The target is a phage head-tail adaptor from Paracoccaceae: MIKADFYKPTITKGDYQEDILSWAHQFSSGVKTKTVTFKDILAAQQSVSDVSLLVYCRKNPNTMAIESNWQVELAGDRYEVNGIDANPSNRAEIILYCERVTP

The starting binder is a nanobody: QVQLQESGGGLVQAGSSLRLACAATGSDSIIIFFGWYRQAPGKQRGMVAIIKMNRKAVYADSVKGRFTISRDNAKNTVYLQMNSLKPEDTATYYCHAFAVPTDYGDPDQYQYWGQGTQVTVSS

The site is a face of strands and loops, with exposed hydrophobic side chains such as the target's Val36, Phe38 and Ile95 near its acidic Asp85 and Glu99. All three binder CDRs reach it. Residues are numbered sequentially along each chain, not by an antibody scheme. Every structure and outcome here is a computational prediction, not a measurement.

Each trial makes swaps in the parent, the best binder so far. The first combines Val100Leu, Thr102Ile and Tyr110Phe in CDR3. Val100 rests on target Val36 and Thr102 on target Ile95, while Tyr110 has no lasting contact. Carrying these swaps, the binder is probably weaker than the parent. The new side chains add contacts with the target's Leu54, Arg91 and Asp40, but binder Pro101 loses its backbone hydrogen bond to target Lys34. Extra bulk may disturb the loop's fit.

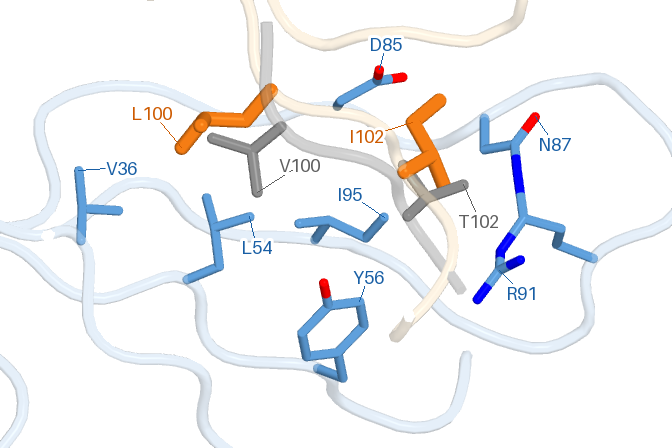
Thr102Ile and Val100Leu near target Val36, Leu54 and Ile95, with old side chains gray, new ones orange and target residues blue. These views use one predicted model apiece and draw its polar contacts as dashes; only those that persist from model to model count as bonds in the text.

Next is Asn54Thr in CDR2, where the asparagine only grazes target Asn82. In this binder, the swap is predicted to leave binding about the same. Threonine sits more fully against Asn82, but the Pro101 bond goes and binder Asp28 nears the like charge of target Asp85. Gains and losses may cancel, and the parent stays.

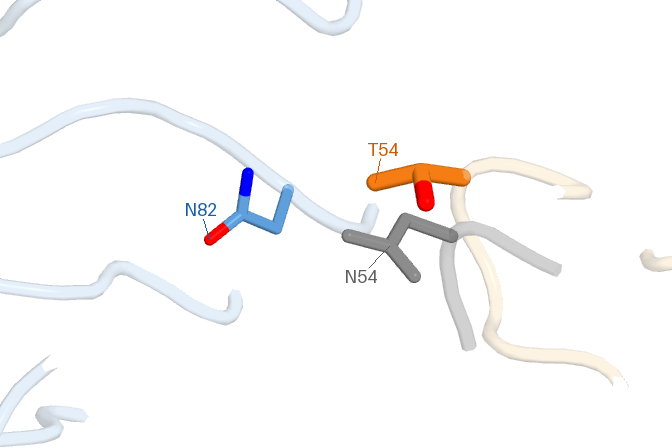
Asn54Thr beside target Asn82.

Now take Ile32Ser with Val58Asp. Ile32, in CDR1, lies against target Phe38 and Tyr97; Val58 has no stable partner. When you put both into the binder, predicted affinity falls sharply. No reliable docking emerges. Serine may serve that aromatic patch poorly, though the new aspartate could also be responsible.

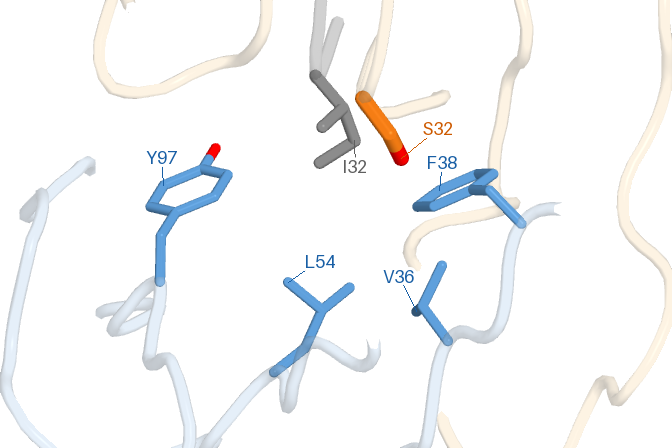
Ile32Ser among target Val36, Phe38, Leu54 and Tyr97.

Val58Gln and Val100Lys replace the uncommitted valine of CDR2 and the one touching target Val36. This mutant should bind far less avidly than the parent. Its placement is uncertain. Burying lysine's charge on a hydrophobic surface is a plausible cost, but it is not tested alone.

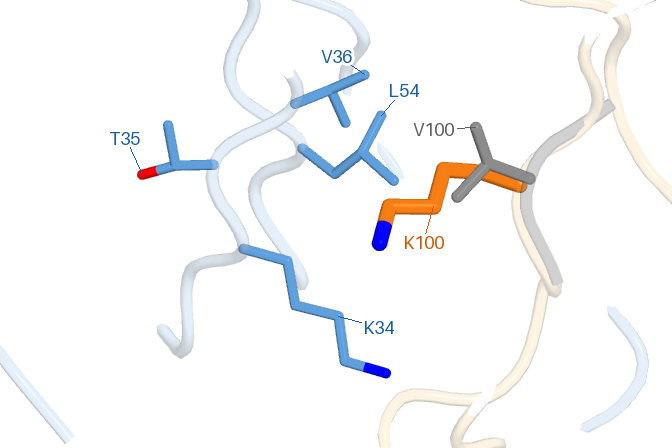
Val100Lys near target Lys34, Val36 and Leu54.

Ile32Tyr comes with Asp103Leu. Ile32 meets the target's Phe38 and Tyr97, and Asp103 brushes its Lys34 and Tyr56. With these swaps, the modelled complex seems much more loosely bound. Again there is no trustworthy arrangement to inspect. Tyrosine may be too large here, or CDR3 may miss its aspartate.

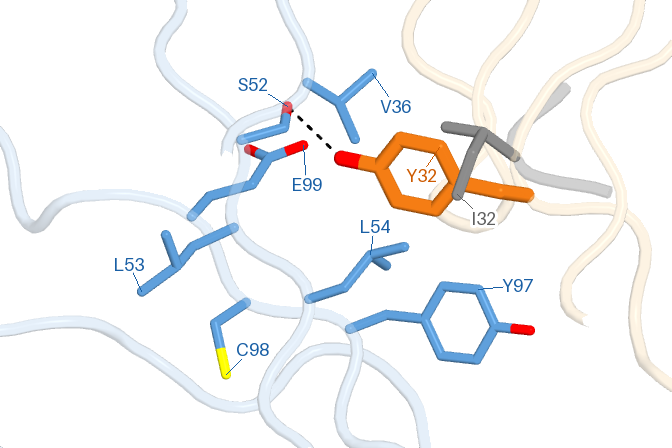
Ile32Tyr near target Val36, Leu54 and Tyr97.

Phe33Leu changes a CDR1 ring that leans on target Phe38 and Ile41. Carrying it, the binder is probably stronger than the parent. Leucine instead meets target Gln45 and Val48, which also pick up binder Ile50 and Lys52, respectively. The smaller side chain may let this part of the target settle against CDR2. This variant becomes the parent.

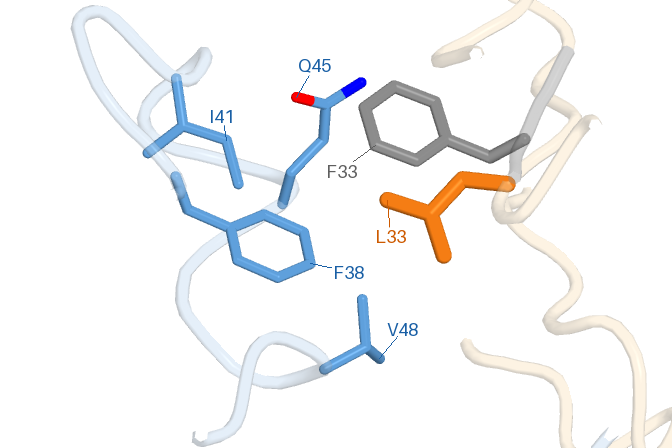
Phe33Leu among target Phe38, Ile41, Gln45 and Val48.

Met53Arg, Asn54Ser and Val58Ala all fall in CDR2. In the current parent, Met53 covers target Gly83 and Tyr97, Asn54 touches target Asn82, and Val58 touches target Val48. In this binder, the trio is predicted to boost binding. Arg53 still lies against Tyr97 and forms a salt bridge with target Asp85, Ser54 hydrogen-bonds to target Glu99, and Ala58 makes only faint contact. The binder repositions, Leu33 leaves Gln45 and Val48, and Lys52 gains hydrogen bonds. Matching the target's acids is a likely benefit, though no swap can claim it alone. All three are carried forward.

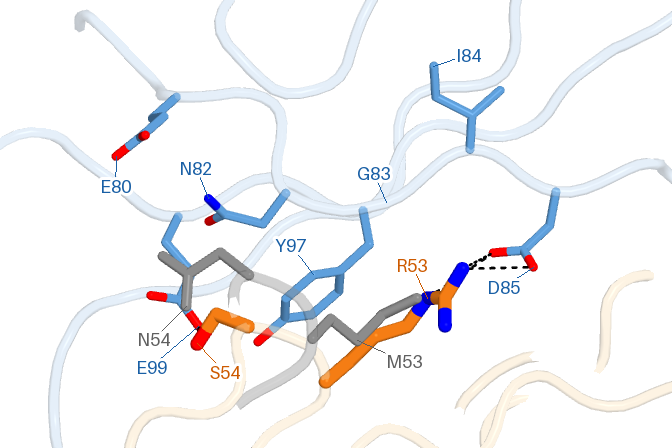
Met53Arg and Asn54Ser near target Asn82, Asp85, Tyr97 and Glu99.

Consider Phe98Tyr with Thr102Ile. Phe98 contacts the target's Val36, Phe38 and Ile41. Thr102 now nestles against the target's Pro88 and Ile95, its backbone bonding to Tyr56 and Asn87. When you make both swaps, predicted affinity drops steeply. Tyr98 bonds to the backbone of target Lys39 but leaves Val36. Ile102 loses the Asn87 bond, and binder Pro101 loses one to Tyr56. As in the first trial, isoleucine at 102 accompanies a lost backbone bond next door, so it may crowd the loop.

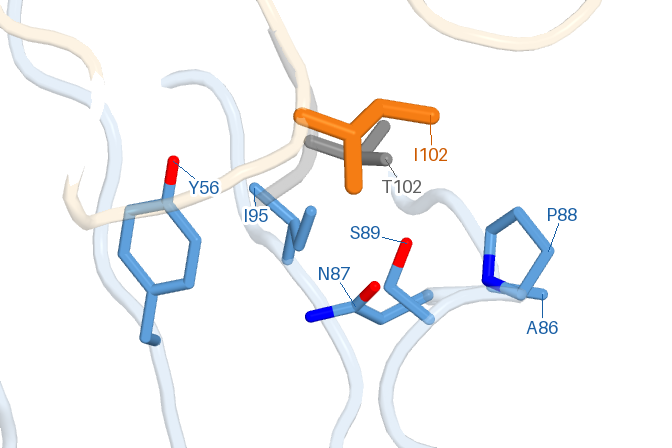
Thr102Ile near target Tyr56, Asn87, Pro88 and Ile95.

Thr102Ser alone removes just a methyl group from that residue beside target Pro88 and Ile95. The mutant should bind far less avidly than the parent. Serine trades threonine's contacts for hydrogen bonds to target Ser89, and the binder moves, taking its Ile30 off target Leu54 and Ile95. Threonine's methyl probably helps seat CDR3.

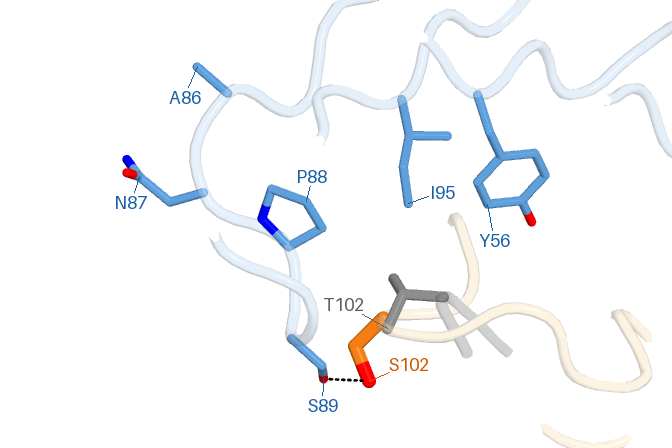
Thr102Ser near target Asn87, Pro88, Ser89 and Ile95.

Lys52His alters a well-connected residue. The lysine lies along the target's Phe38 and Val48, hydrogen-bonds to its Ser52 and the backbone of Val48 and Asp50, and pairs with its Glu99. With histidine, the modelled complex seems much more loosely bound. Only the Val48 contact survives, and the binder sits differently. Shorter and mostly uncharged, histidine presumably cannot supply lysine's reach or charge.

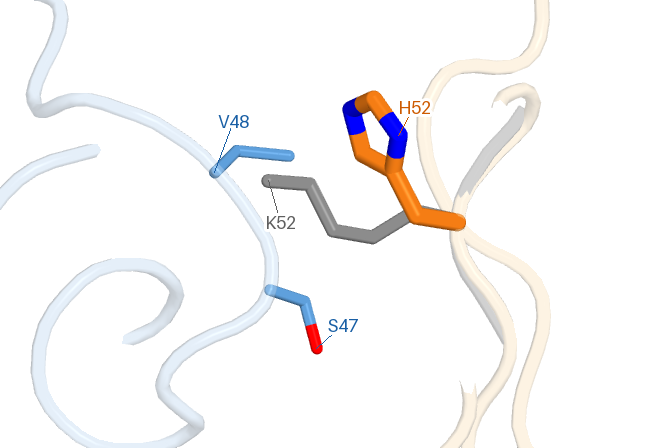
Lys52His near target Ser47 and Val48, with the old binder laid onto the new pose.

Asp28Leu, Ile30Val and Val100Glu come together. Asp28 skims target Pro88; Ile30 covers target Leu54, Asp85 and Ile95; Val100 rests on target Val36 and Leu54. Carrying them, the binder is probably far weaker than the parent. No dependable complex is predicted. Glutamate, like lysine earlier, puts charge at a hydrophobic contact, though the other swaps may contribute.

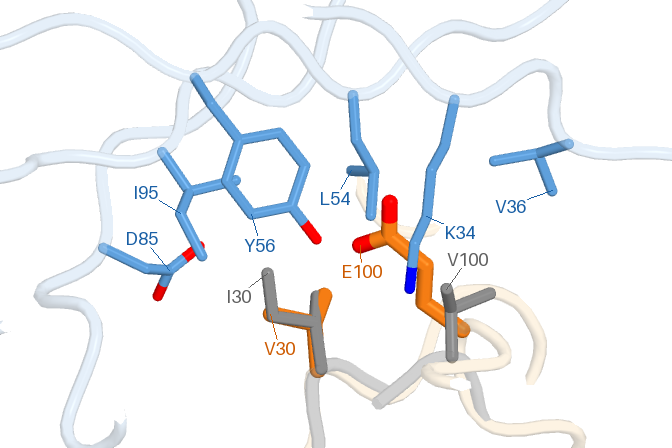
Ile30Val and Val100Glu near target Val36, Leu54 and Ile95, with the variant laid onto the parent's pose.

Tyr104Val replaces a CDR3 ring spread across target Lys32, Lys34 and Tyr56. In this binder, the swap is predicted to reduce binding greatly. Valine reaches only Tyr56, and some CDR2 contacts vanish too. A broad ring can lie along lysine's hydrocarbon stem, a surface that valine is probably too small to cover.

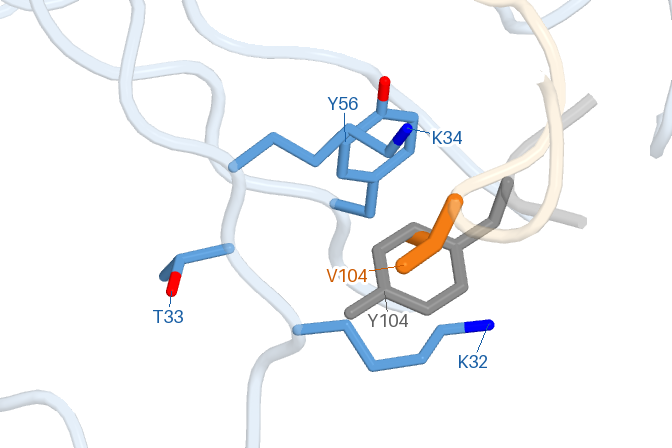
Tyr104Val near target Lys32, Lys34 and Tyr56.

Asp28Val changes the CDR1 residue that just reaches target Pro88. When you put it into the binder, predicted affinity falls. Valine finds no lasting partner, and the binder shifts, its Ile30 sliding from target Leu54 and Ile95 to Gly83 and Ile84. Asp28's slight contact does not explain this.

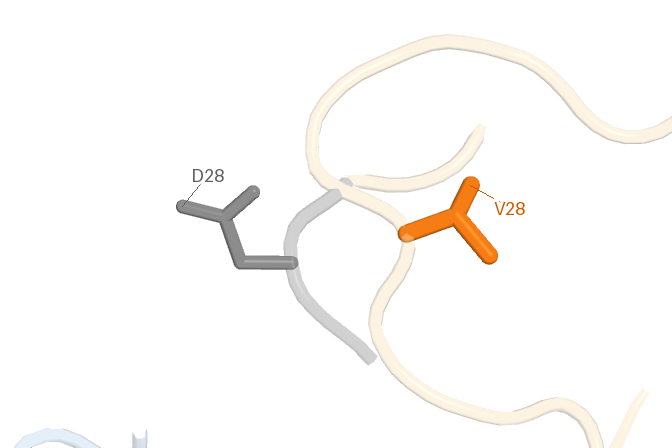
Asp28Val, with the old binder laid onto the new pose and no target residue near enough to draw.

Now combine Ile50Lys, Pro101Leu and Asp103Asn. Ile50 touches target Gln45 and Val48. Pro101 bonds through its backbone to target Lys34 and Tyr56, while Asp103 does so to Lys34 and also touches target Ser89. The mutant should bind much less avidly than the parent. Its docking is unresolved. Losing proline's rigidity or burying a lysine could each be costly.

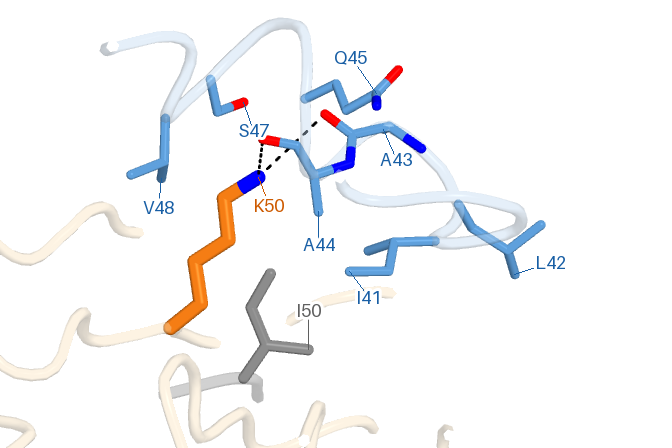
Ile50Lys near target Ile41, Gln45 and Val48.

Ala57Lys is paired with Thr102Ser. Ala57 lightly touches target Ser47 and Val48, and Thr102 sits at target Pro88 and Ile95. With both, the modelled complex seems far more loosely bound. Lys57 finds no partner, Ser102 again turns to target Ser89, and the binder moves. Since Thr102Ser does similar damage alone, it could account for the result.

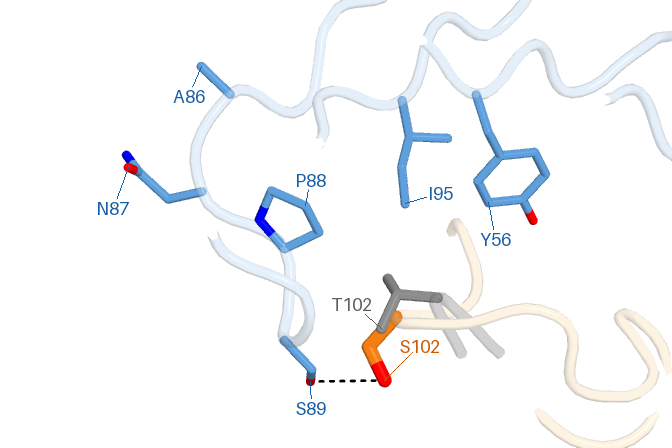
Thr102Ser near target Asn87, Pro88, Ser89 and Ile95.

Arg53Asn and Ala57Leu replace the arginine at target Asp85 and Tyr97 and the alanine beside target Ser47 and Val48. Carrying them, the binder is probably much weaker than the parent. Neither new residue holds a contact, and the binder is displaced. The missing salt bridge is a likely cause, although leucine's bulk may matter too.

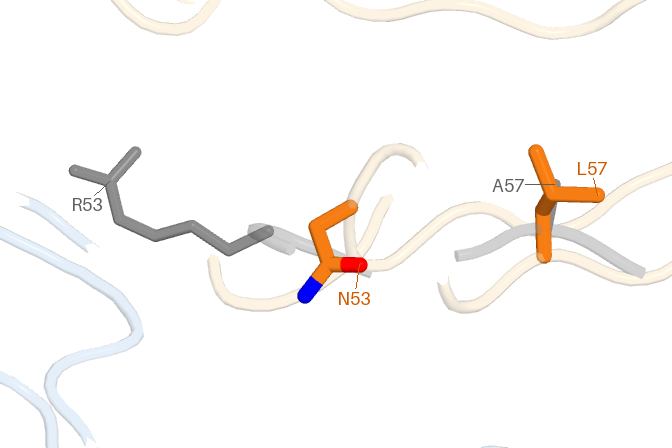
Arg53Asn and Ala57Leu, with the old binder laid onto the new pose and no target residue near enough to draw.

Take His96Phe with Asp103Glu. His96 grazes target Ile41; Asp103 touches target Ser89 and bonds through its backbone to target Lys34. In this binder, the pair is predicted to reduce binding sharply. Phe96 makes no regular contact, and Glu103 loses the backbone bond, only brushing target Tyr56 and Ser89. Keeping the charge may not be enough if the loop's shape changes, though either swap could do that.

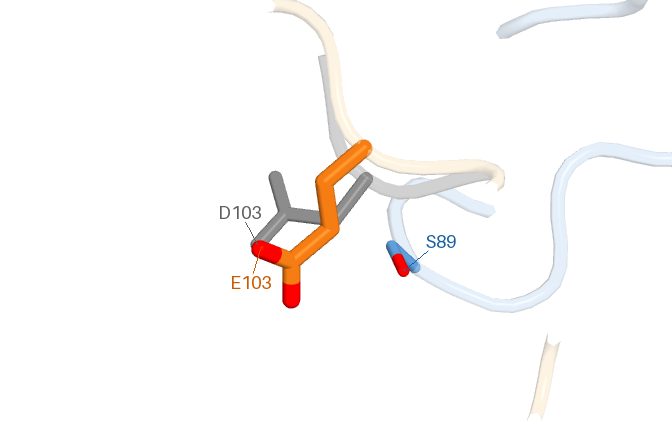
Asp103Glu beside target Ser89.

Ile32Val comes with Gly105Asn. Ile32 lies against target Val36, Phe38 and Tyr97, while Gly105 now has no stable contact. When you put both into the binder, predicted affinity rises. Val32 keeps the same neighbours and Asn105 gains none, but binder Thr102 adds hydrogen bonds to target Asn87 and Ser89, and binder Asp103 a backbone bond to Ser89. Valine may fit more snugly, or asparagine may steady CDR3; the trial cannot separate them. Both are kept.

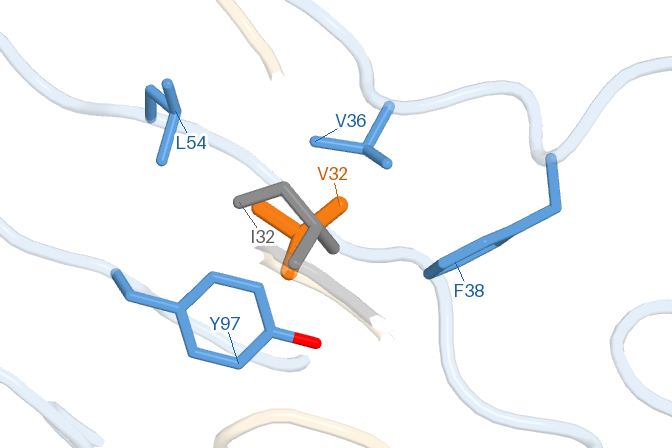
Ile32Val among target Val36, Phe38, Leu54 and Tyr97.

The best design therefore carries Ile32Val, Phe33Leu, Met53Arg, Asn54Ser, Val58Ala and Gly105Asn. It is predicted to bind far better than the starting nanobody, with a confidently modelled interface: QVQLQESGGGLVQAGSSLRLACAATGSDSIIVLFGWYRQAPGKQRGMVAIIKRSRKAAYADSVKGRFTISRDNAKNTVYLQMNSLKPEDTATYYCHAFAVPTDYNDPDQYQYWGQGTQVTVSS

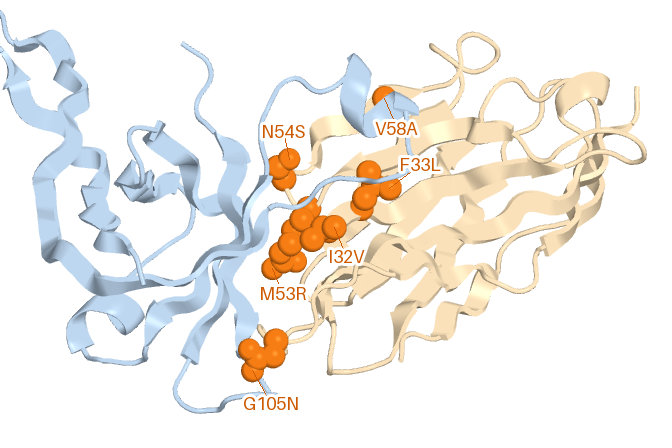
The final complex, target pale blue and binder pale orange, with side chains that differ from the start as orange spheres.

What does this target want? Over its Val36, Phe38, Leu54, Ile95 and Tyr97, the predictions favor compact hydrophobic side chains: binder Ile30, Val32, Leu33 and Val100, joined by the ring of Phe98. At its acidic edge they favor long cations and a small hydrogen-bond donor: binder Arg53 for Asp85, and Ser54 for Glu99. Lysine is preferred at binder position 52, although in the final model it lies along target Phe38 and Val48 while binder Lys56 pairs with target Asp50 and Glu99.

In CDR3, the predictions favor keeping Pro101, Thr102 and Asp103, whose backbones bond to the target, and the broad ring of Tyr104 across target Lys32, Lys34 and Tyr56. The clearest things to avoid, each tested alone, are histidine at binder position 52, serine at 102, valine at 104 and, less severely, valine at 28. Charge at 100, serine or tyrosine at 32, and isoleucine at 102 also look unfavorable, but that evidence comes only from combined swaps.